Mutating a nanobody against an Hpt domain-containing protein from Clostridium scindens

Target sequence: MSVQEFYESIGVNYTDVLRRLGSEKFIEKYLKKMLDDGNYDILRQAVEKGDFPEAFRASHTLKGICLNLGLSTLSESSSMLTEELRDDPDGKKVRELFAKVEDDYKNITEGIRNILL

Starting nanobody, numbered sequentially rather than by an antibody scheme: DVQLVESGGGLVQPGGSLRLSCAASGDISNILSMGWYRQAPGKQRELVATIISPSFTLYADSVKGRFTISRDNAKNTVYLQMNSLRPEDTAVYYCNAFVQGPSGTLVDYWGQGTLVTVSS

Structure prediction before any mutation:
């Protein structure tokens, strides 16, 4: 799978990502960094423990990573979770929104692995 | 809007060091990342380093191991420590902030640039 095919599979105009990040080599490097990033695991554990301040910080960071890399599916789900966590979070809604983040994270990271092979 | 003010550029000998600073002000609550780009004469602006979080930093291959990006969140200031400078590092260095606006629109803000000259 090409980098362009990956972005098209998530509904993203690859030309826009390339213009912002400068080269396909840089984009591939940053997608690899995403695979090694521990922030998703921090978020998952924080949600499980009900540590919503920590979950907010991790979700906000994940949102920032996704927006920088043009990972629109995961950026959208992480944005929704971030907003629920921001003020007076409802634990049931947090777990529901996290389930979507989990699905999107799985799909994104599988797509990145398919580029790198 | 976000305003970015760079400082720390100058003339330095090969092998020397400089530290660039960039202070962000204005509507800083929605900054997603900060970073440094550079533009040498006749070349396109290129990414040097970006910081998304303390644990997620990105470097151009040409500067990895020599340059370090860091951020002081209390001051909304990003730094670029440049060690082992080479003539090839000569460029105008621009601070960048990547911001999400109210409508979800993504915008890059730029400073005025600071000149770094590495000359024997």
């Amino acid at each position: 799978m090409s980098v362009q095919e990956f972005y098209e599979s998530i509904g993203v105009n690859y030309t826009d990502v390339l213009r912002r990040l400068g080269s396909e080599k840089f984009i591939e490097k940053y997608l690899k960094k995403m695979l090694d990033d521990g922030n998703y695991d921090i978020l998952r554990q924080a949600v499980e423990k009900g540590d919503f301040p920590e979950a907010f910080r991790a979700s906000h960071t994940l949102k920032g990573i996704c927006l920088n890399l043009g990972l629109s599916t995961l950026s959208e789900s992480s944005s929704m979770l971030t907003e629920e966590l921001r003020d007076d979070p409802d634990g049931k809604k947090v777990r529901e929104l996290f389930a979507k983040v989990e699905d999107d994270y799985k799909n994104i990271t599988e797509g990145i692995r398919n580029i790198l092979l | 809007d976000v305003q970015l003010v760079e400082s720390g550029g100058g003339l330095v000998q090969p092998g020397g060091s400089l530290r660039l600073s960039c202070a962000a002000s204005g509507d800083i609550s929605n900054i997603l990342s900060m970073g440094w780009y550079r533009q040498a004469p006749g070349k396109q602006r290129e990414l040097v380093a970006t910081i998304i979080s303390p644990s997620f930093t990105l470097y151009a291959d040409s500067v990895k191991g020599r340059f370090t990006i860091s951020r002081d969140n209390a001051k909304n200031t990003v730094y670029l420590q440049m060690n082992s400078l080479r003539p090839e590092d000569t460029a105008v260095y621009y601070c960048n902030a990547f911001v999400q606006g109210p409508s979800g629109t993504l915008v890059d803000y730029w400073g005025q640039g600071t000149l770094v000259t590495v000359s024997s």

Nothing here is measured in a lab: the structures are computed, and each effect is called from a model's assessment of the interface.

1. Do I31F and I52V, made in the starting nanobody, strengthen or weaken the complex? Prediction: They strengthen it. In CDR2, I52 lies against target G64, I65 and N68, whereas the shorter V52 settles on T61 and G64. Binder S53 also reaches target T61, and framework D61 gains a salt bridge to target K25. In CDR1, F31 only grazes target H60. A closer fit of CDR2 may explain the gain, though neither mutation is tested alone. This mutant becomes the template, the best design so far and the basis for further mutations.

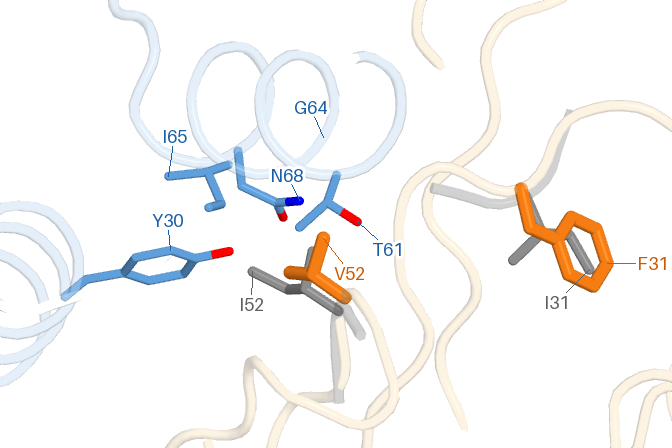
I52V and I31F, with old side chains in gray, new ones in orange, and target Y30, T61, G64, I65 and N68 in blue. These views use one predicted model apiece and draw its polar contacts as dashes; only those that persist from model to model count as bonds in the text.

2. Choose one label for Q100G with D108W, both in CDR3: beneficial, detrimental or neutral. Prediction: Detrimental. Glycine cannot make Q100's hydrogen bond to target K63. Tryptophan gives up D108's salt bridge to target R20 and finds no steady partner, while binder F98 also loses R20. Lost polar contacts, a looser loop or added bulk could each contribute. The template stays.

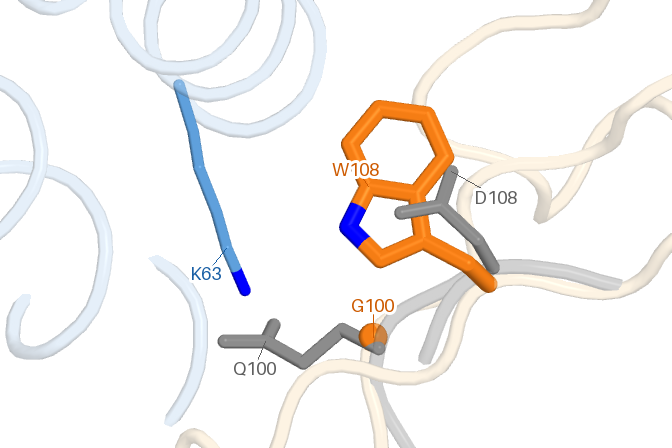
Q100G and D108W with target K63, the old binder laid onto the new pose.

3. Is binding preserved, improved or reduced following S33R in CDR1 and Y59D in CDR2? Prediction: Reduced. R33 keeps the serine's hydrogen bond to target N68 and adds packing there. Y59 only skims target F26 and K29, while D59 makes a backbone hydrogen bond to K29. These contacts do not explain the decline, although arginine may be unwelcome near target R20. Neither mutation is kept.

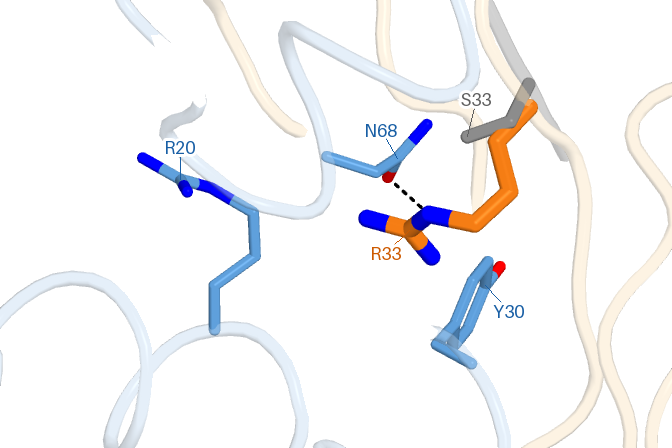
S33R with target R20, Y30 and N68.

4. If you tried S33D with F98Y, what outcome would you anticipate? Prediction: A large decline. In the template, S33 hydrogen-bonds to target N68, and F98 of CDR3 rests on target R20, L67 and N68. The mutant cannot be placed reliably on the target, so its contacts are unknown. Burying a new charge or hydroxyl around N68 may be costly. The template is unchanged.

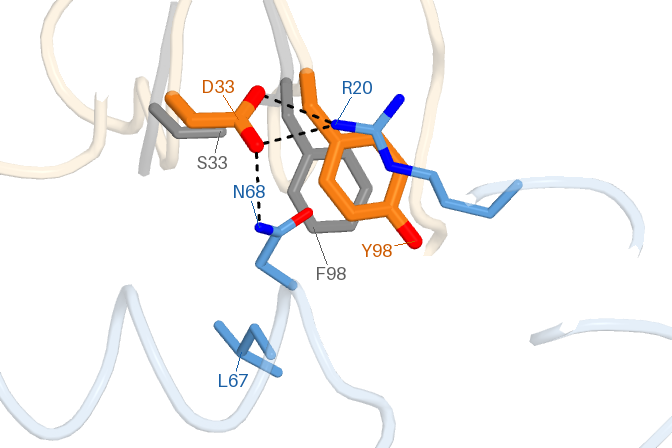
F98Y and S33D with target R20, L67 and N68.

5. Would N30D and L32A in CDR1 help or hurt the interaction? Prediction: Help. N30 merely brushes target H60 and R86, but D30 forms a salt bridge with R86, despite the like charge of target E83 nearby. A32 gives up leucine's contact with target G64 and keeps L67. Binder Q100 now meets L67 too, and Y59 gains a backbone hydrogen bond to target K29. The charge pair or the reduced bulk could be responsible. Both mutations enter the template.

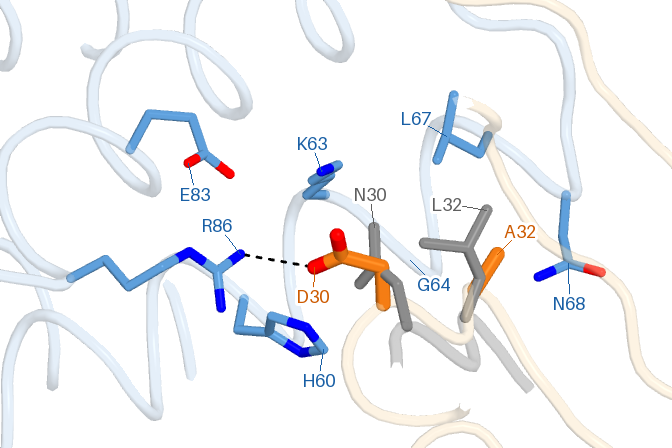
N30D and L32A with target H60, K63, G64, L67, N68, E83 and R86.

6. Categorise S103D with L106A in CDR3: affinity-enhancing, affinity-reducing or affinity-neutral. Prediction: Affinity-enhancing. Position 103 has no steady target contact before or after, and position 106 stays at the fringe of target L67. The difference appears at binder Q100, which gains packing on target K63 and a hydrogen bond to S79. The effect may therefore be indirect, through the shape of the loop. This mutant becomes the template.

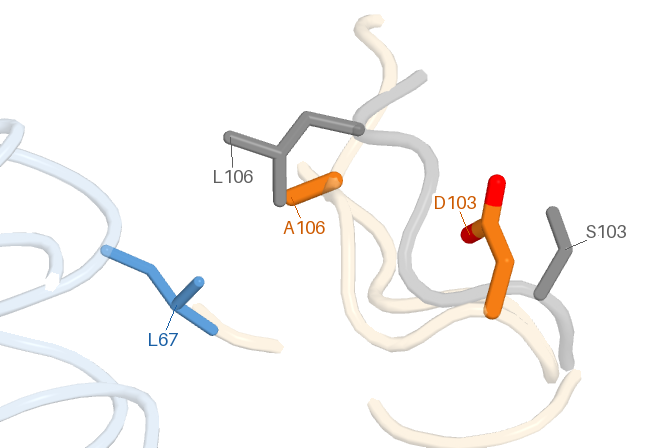
L106A and S103D with target L67.

7. Do S53R and S55D in CDR2 strengthen or weaken the complex? Prediction: They do neither. R53 keeps the serine's contact with target T61 and adds a salt bridge to target D37. D55, like S55, hardly engages target K33. Binder V52 loses target G64, while A106 gains L67. The changes may cancel, or an exposed salt bridge may be worth little against water. The template stays.

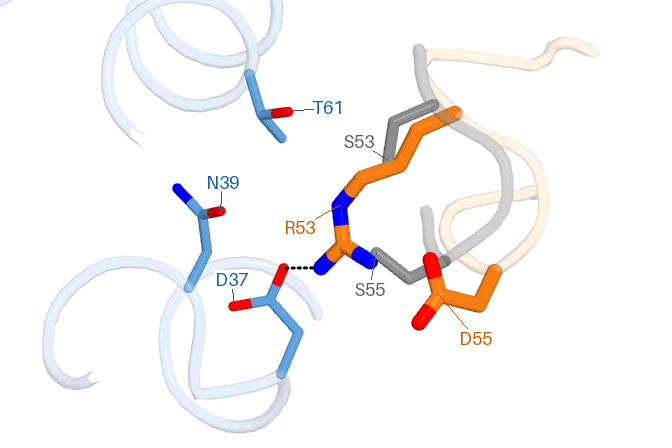
S53R and S55D with target D37, N39 and T61.

8. Is F31L with G104N best labelled beneficial, detrimental or neutral? Prediction: Detrimental. Position 31 stays marginal to target H60. In CDR3, G104 only grazes target L67, whereas N104 hydrogen-bonds to target S75 and the S72 backbone and lies against E76. However, binder V52 and S53 lose target T61, and framework Y37 loses its hydrogen bond to the target R20 backbone. The new contacts may pull the nanobody out of position. Neither mutation is kept.

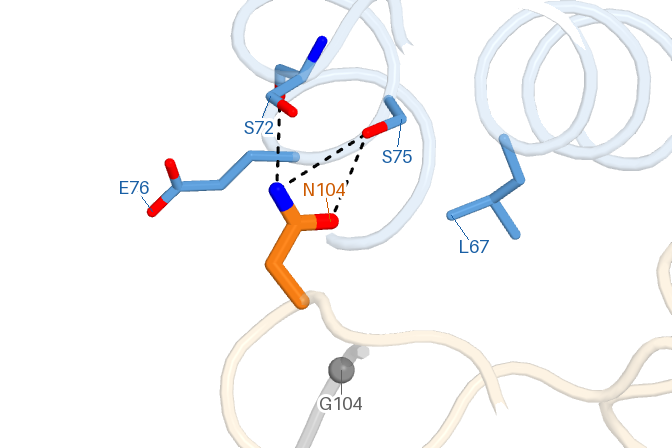
G104N with target L67, S72, S75 and E76.

9. Is binding preserved, improved or reduced following D30W and F98D? Prediction: Greatly reduced. Template D30 pairs with both target K63 and R86, while W30 only leans on R86. D98 gains a salt bridge to target R20 but abandons the phenyl ring's packing on R20, L67 and N68. A charge pair probably cannot replace that nonpolar cover, though the bulky tryptophan may share the blame. The template stands.

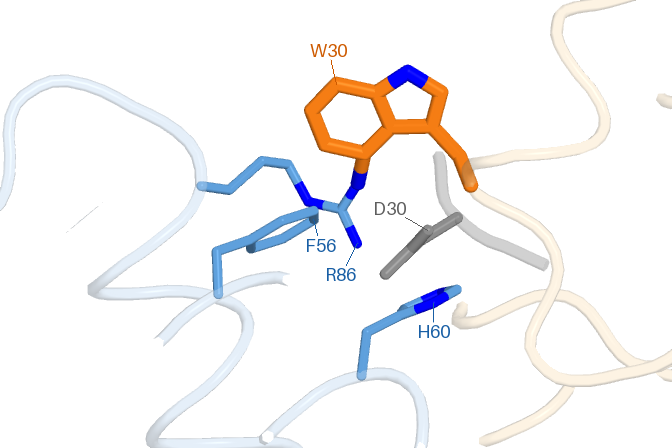
D30W with target H60 and R86, the old binder laid onto the new pose.

10. What would you anticipate from V52T and L58V in CDR2? Prediction: Essentially no change. Threonine is shaped much like valine, and T52 keeps target T61 and G64 while adding a hydrogen bond to target Y30. V58 covers the same target residues as leucine: F26, K29, Y30 and K33. Binder D30 loses its salt bridge to target K63. Both positions appear to tolerate a conservative swap, but the template is retained.

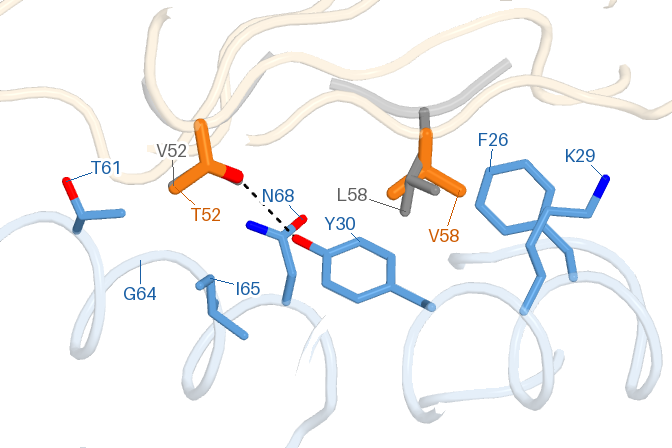
L58V and V52T with target F26, K29, Y30, T61, G64, I65 and N68.

11. Would F31I and F56Y help or hurt the interaction? Prediction: Hurt. I31, like F31, scarcely reaches target H60. In CDR2, F56 nestles among target Y30, K33, M34, D37 and I65. Y56 hydrogen-bonds to the Y30 backbone but no longer packs on Y30 or M34, and binder L58 loses target K29 and K33. The hydroxyl may shift the ring within a largely nonpolar site, although F31I could also matter. Both are discarded.

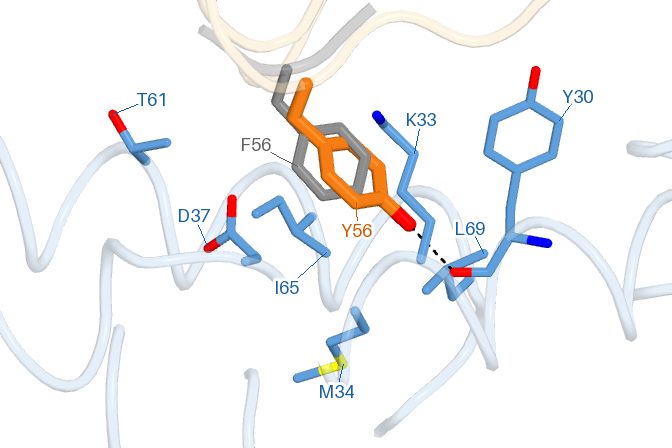
F56Y with target Y30, K33, M34, D37, T61, I65 and L69.

12. Categorise D30N with A32L: affinity-enhancing, affinity-reducing or affinity-neutral. Prediction: Affinity-neutral. N30 trades the salt bridges to target K63 and R86 for a backbone hydrogen bond to H60. L32 spreads from target L67 onto K63 and G64, while binder Q100 loses its packing on K63 and L67 and its bond to target S79. Leucine may take over glutamine's role. Undoing mutant 5 thus costs little here, suggesting that its benefit depends on the surrounding sequence. The template keeps D30 and A32.

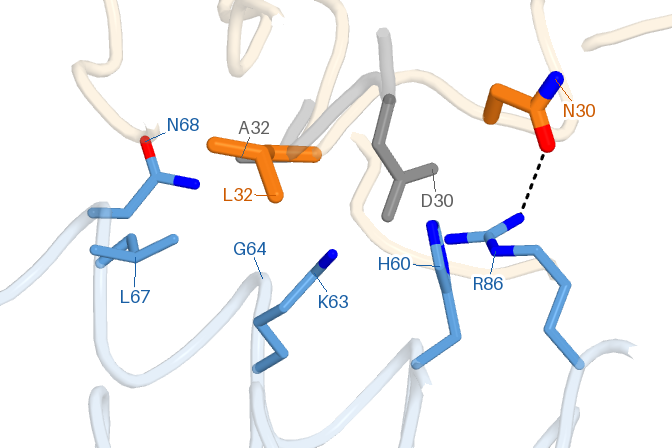
A32L and D30N with target H60, K63, G64, L67, N68 and R86.

13. Do S53L and T57A in CDR2 strengthen or weaken the complex? Prediction: They weaken it. L53 meets target T61 just as serine does, and position 57 remains only loosely near target K33. The contacts offer no clear explanation. Since arginine is tolerated at 53 in mutant 7, size alone is an unlikely cause. The template stays.

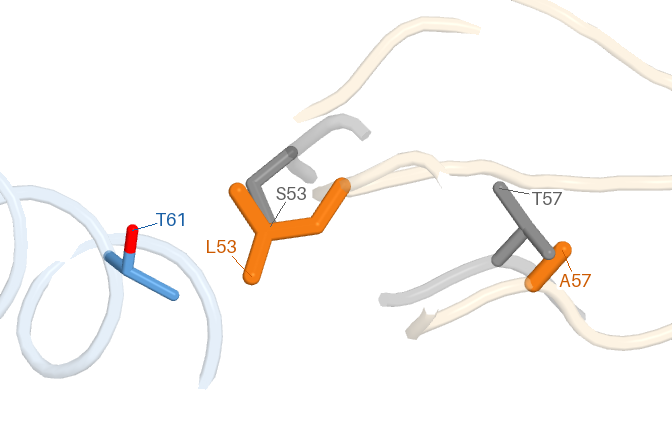
S53L and T57A with target T61.

14. Choose one label for D30N with D108N: beneficial, detrimental or neutral. Prediction: Neutral. N30 replaces the salt bridges to target K63 and R86 with hydrogen bonds, and sheds the like-charge pairing with target E83. N108 loses target R20 altogether. Neither acidic charge seems essential, which suggests that mutant 2 suffers from losing Q100 or from tryptophan's bulk. The template is unchanged.

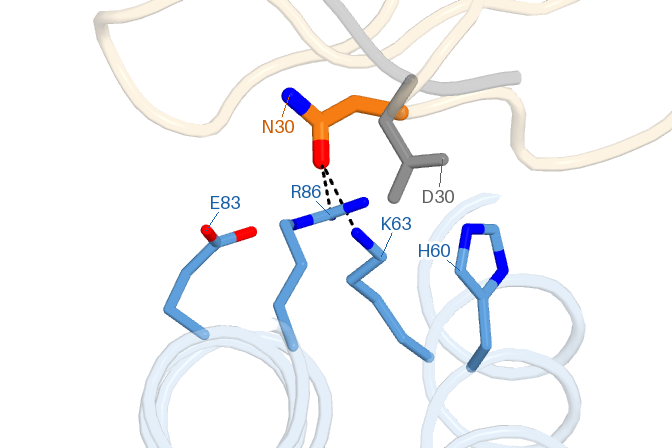
D30N with target H60, K63, E83 and R86.

15. Is binding preserved, improved or reduced following T50K and F98W? Prediction: Greatly reduced. In CDR2, T50 lightly touches target F26 and Y30, whereas K50 hydrogen-bonds to target N68 and brings a positive charge close to R20. W98 covers the same target residues as phenylalanine, yet binder V52 and S53 lose target T61, and Y37 loses target R20. Repulsion, crowding or both may displace the nanobody. Neither mutation is kept.

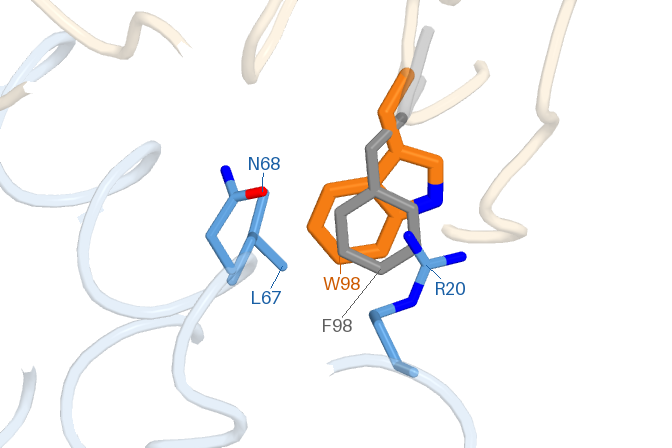
F98W with target R20, L67 and N68.

16. If you tried F31G with F56M, what would you anticipate? Prediction: A large decline. G31 turns a faint contact with target H60 into a backbone hydrogen bond. M56 keeps target I65 but loses Y30, K33, M34 and D37, probably because a thin, flexible chain cannot fill the ring's space. Glycine may also loosen CDR1: binder D30 loses target K63, A32 loses L67, and S33 loses its hydrogen bond to N68. The template stands.

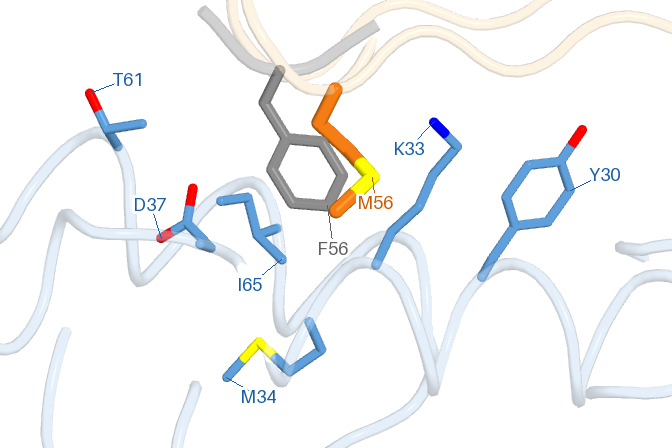
F56M with target Y30, K33, M34, D37, T61 and I65.

17. Would V52L and G104T help or hurt the interaction? Prediction: Hurt, and badly. L52 leaves target T61 and G64 for Y30 and I65, and neighbouring binder S53 loses T61. T104 moves from the edge of target L67 onto S75 and E76, much as asparagine does in mutant 8. Leucine may be the wrong shape for a site that accepts valine and threonine, and CDR3 may need its glycine. Both mutations are discarded.

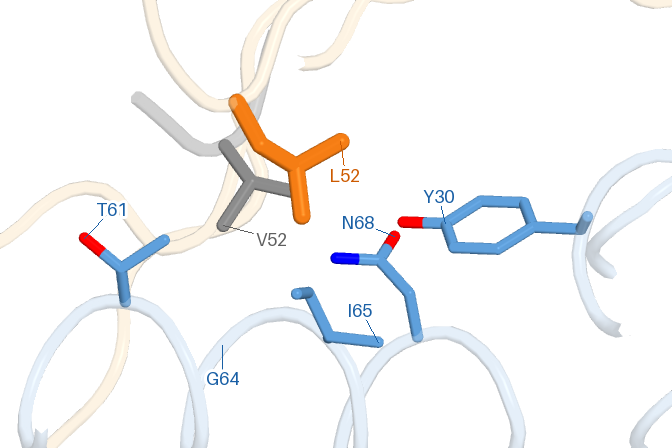
V52L with target Y30, T61, G64, I65 and N68.

The best design overall is mutant 6, carrying N30D, I31F, L32A, I52V, S103D and L106A. Its interface is modelled with confidence, and it is predicted to bind far better than the starting nanobody.

Final sequence: DVQLVESGGGLVQPGGSLRLSCAASGDISDFASMGWYRQAPGKQRELVATIVSPSFTLYADSVKGRFTISRDNAKNTVYLQMNSLRPEDTAVYYCNAFVQGPDGTAVDYWGQGTLVTVSS

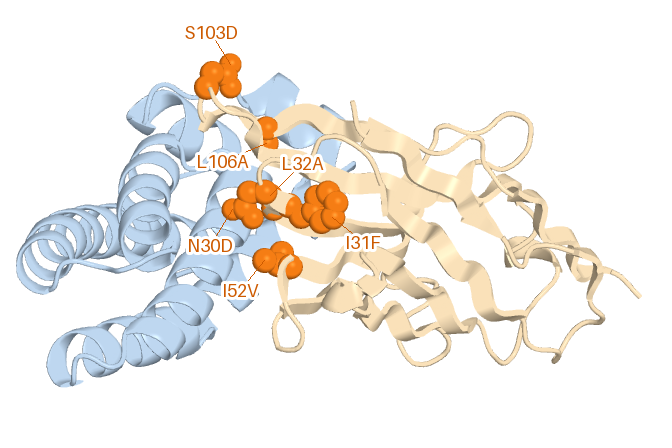
The final complex, with the target in pale blue, the binder in pale orange and side chains that differ from the start as orange spheres.

Against this largely helical surface, the predictions favor phenylalanine at two binder positions: 56, among target Y30, K33, M34, D37 and I65, and 98, over target R20, L67 and N68. Every mutant replacing either fares worse, though always alongside another mutation. They also favor a small branched residue at binder 52 against target T61 and G64, and leucine or valine at 58 against target F26, K29, Y30 and K33.

Among polar contacts, the favored designs keep binder S33 on target N68, Q100 near target K63, and D61 on target K25 and K29. Binder 30 accepts aspartate or asparagine, and the charge at 108 appears optional. F31 and G104 are worth keeping despite their slight contacts.

The predictions argue against charged residues at binder 33, 50 or 98, added hydroxyls on the two central rings, and extending position 104 toward target S75 and E76. Extra hydrogen bonds and salt bridges appear to count for little when they disturb the central packing.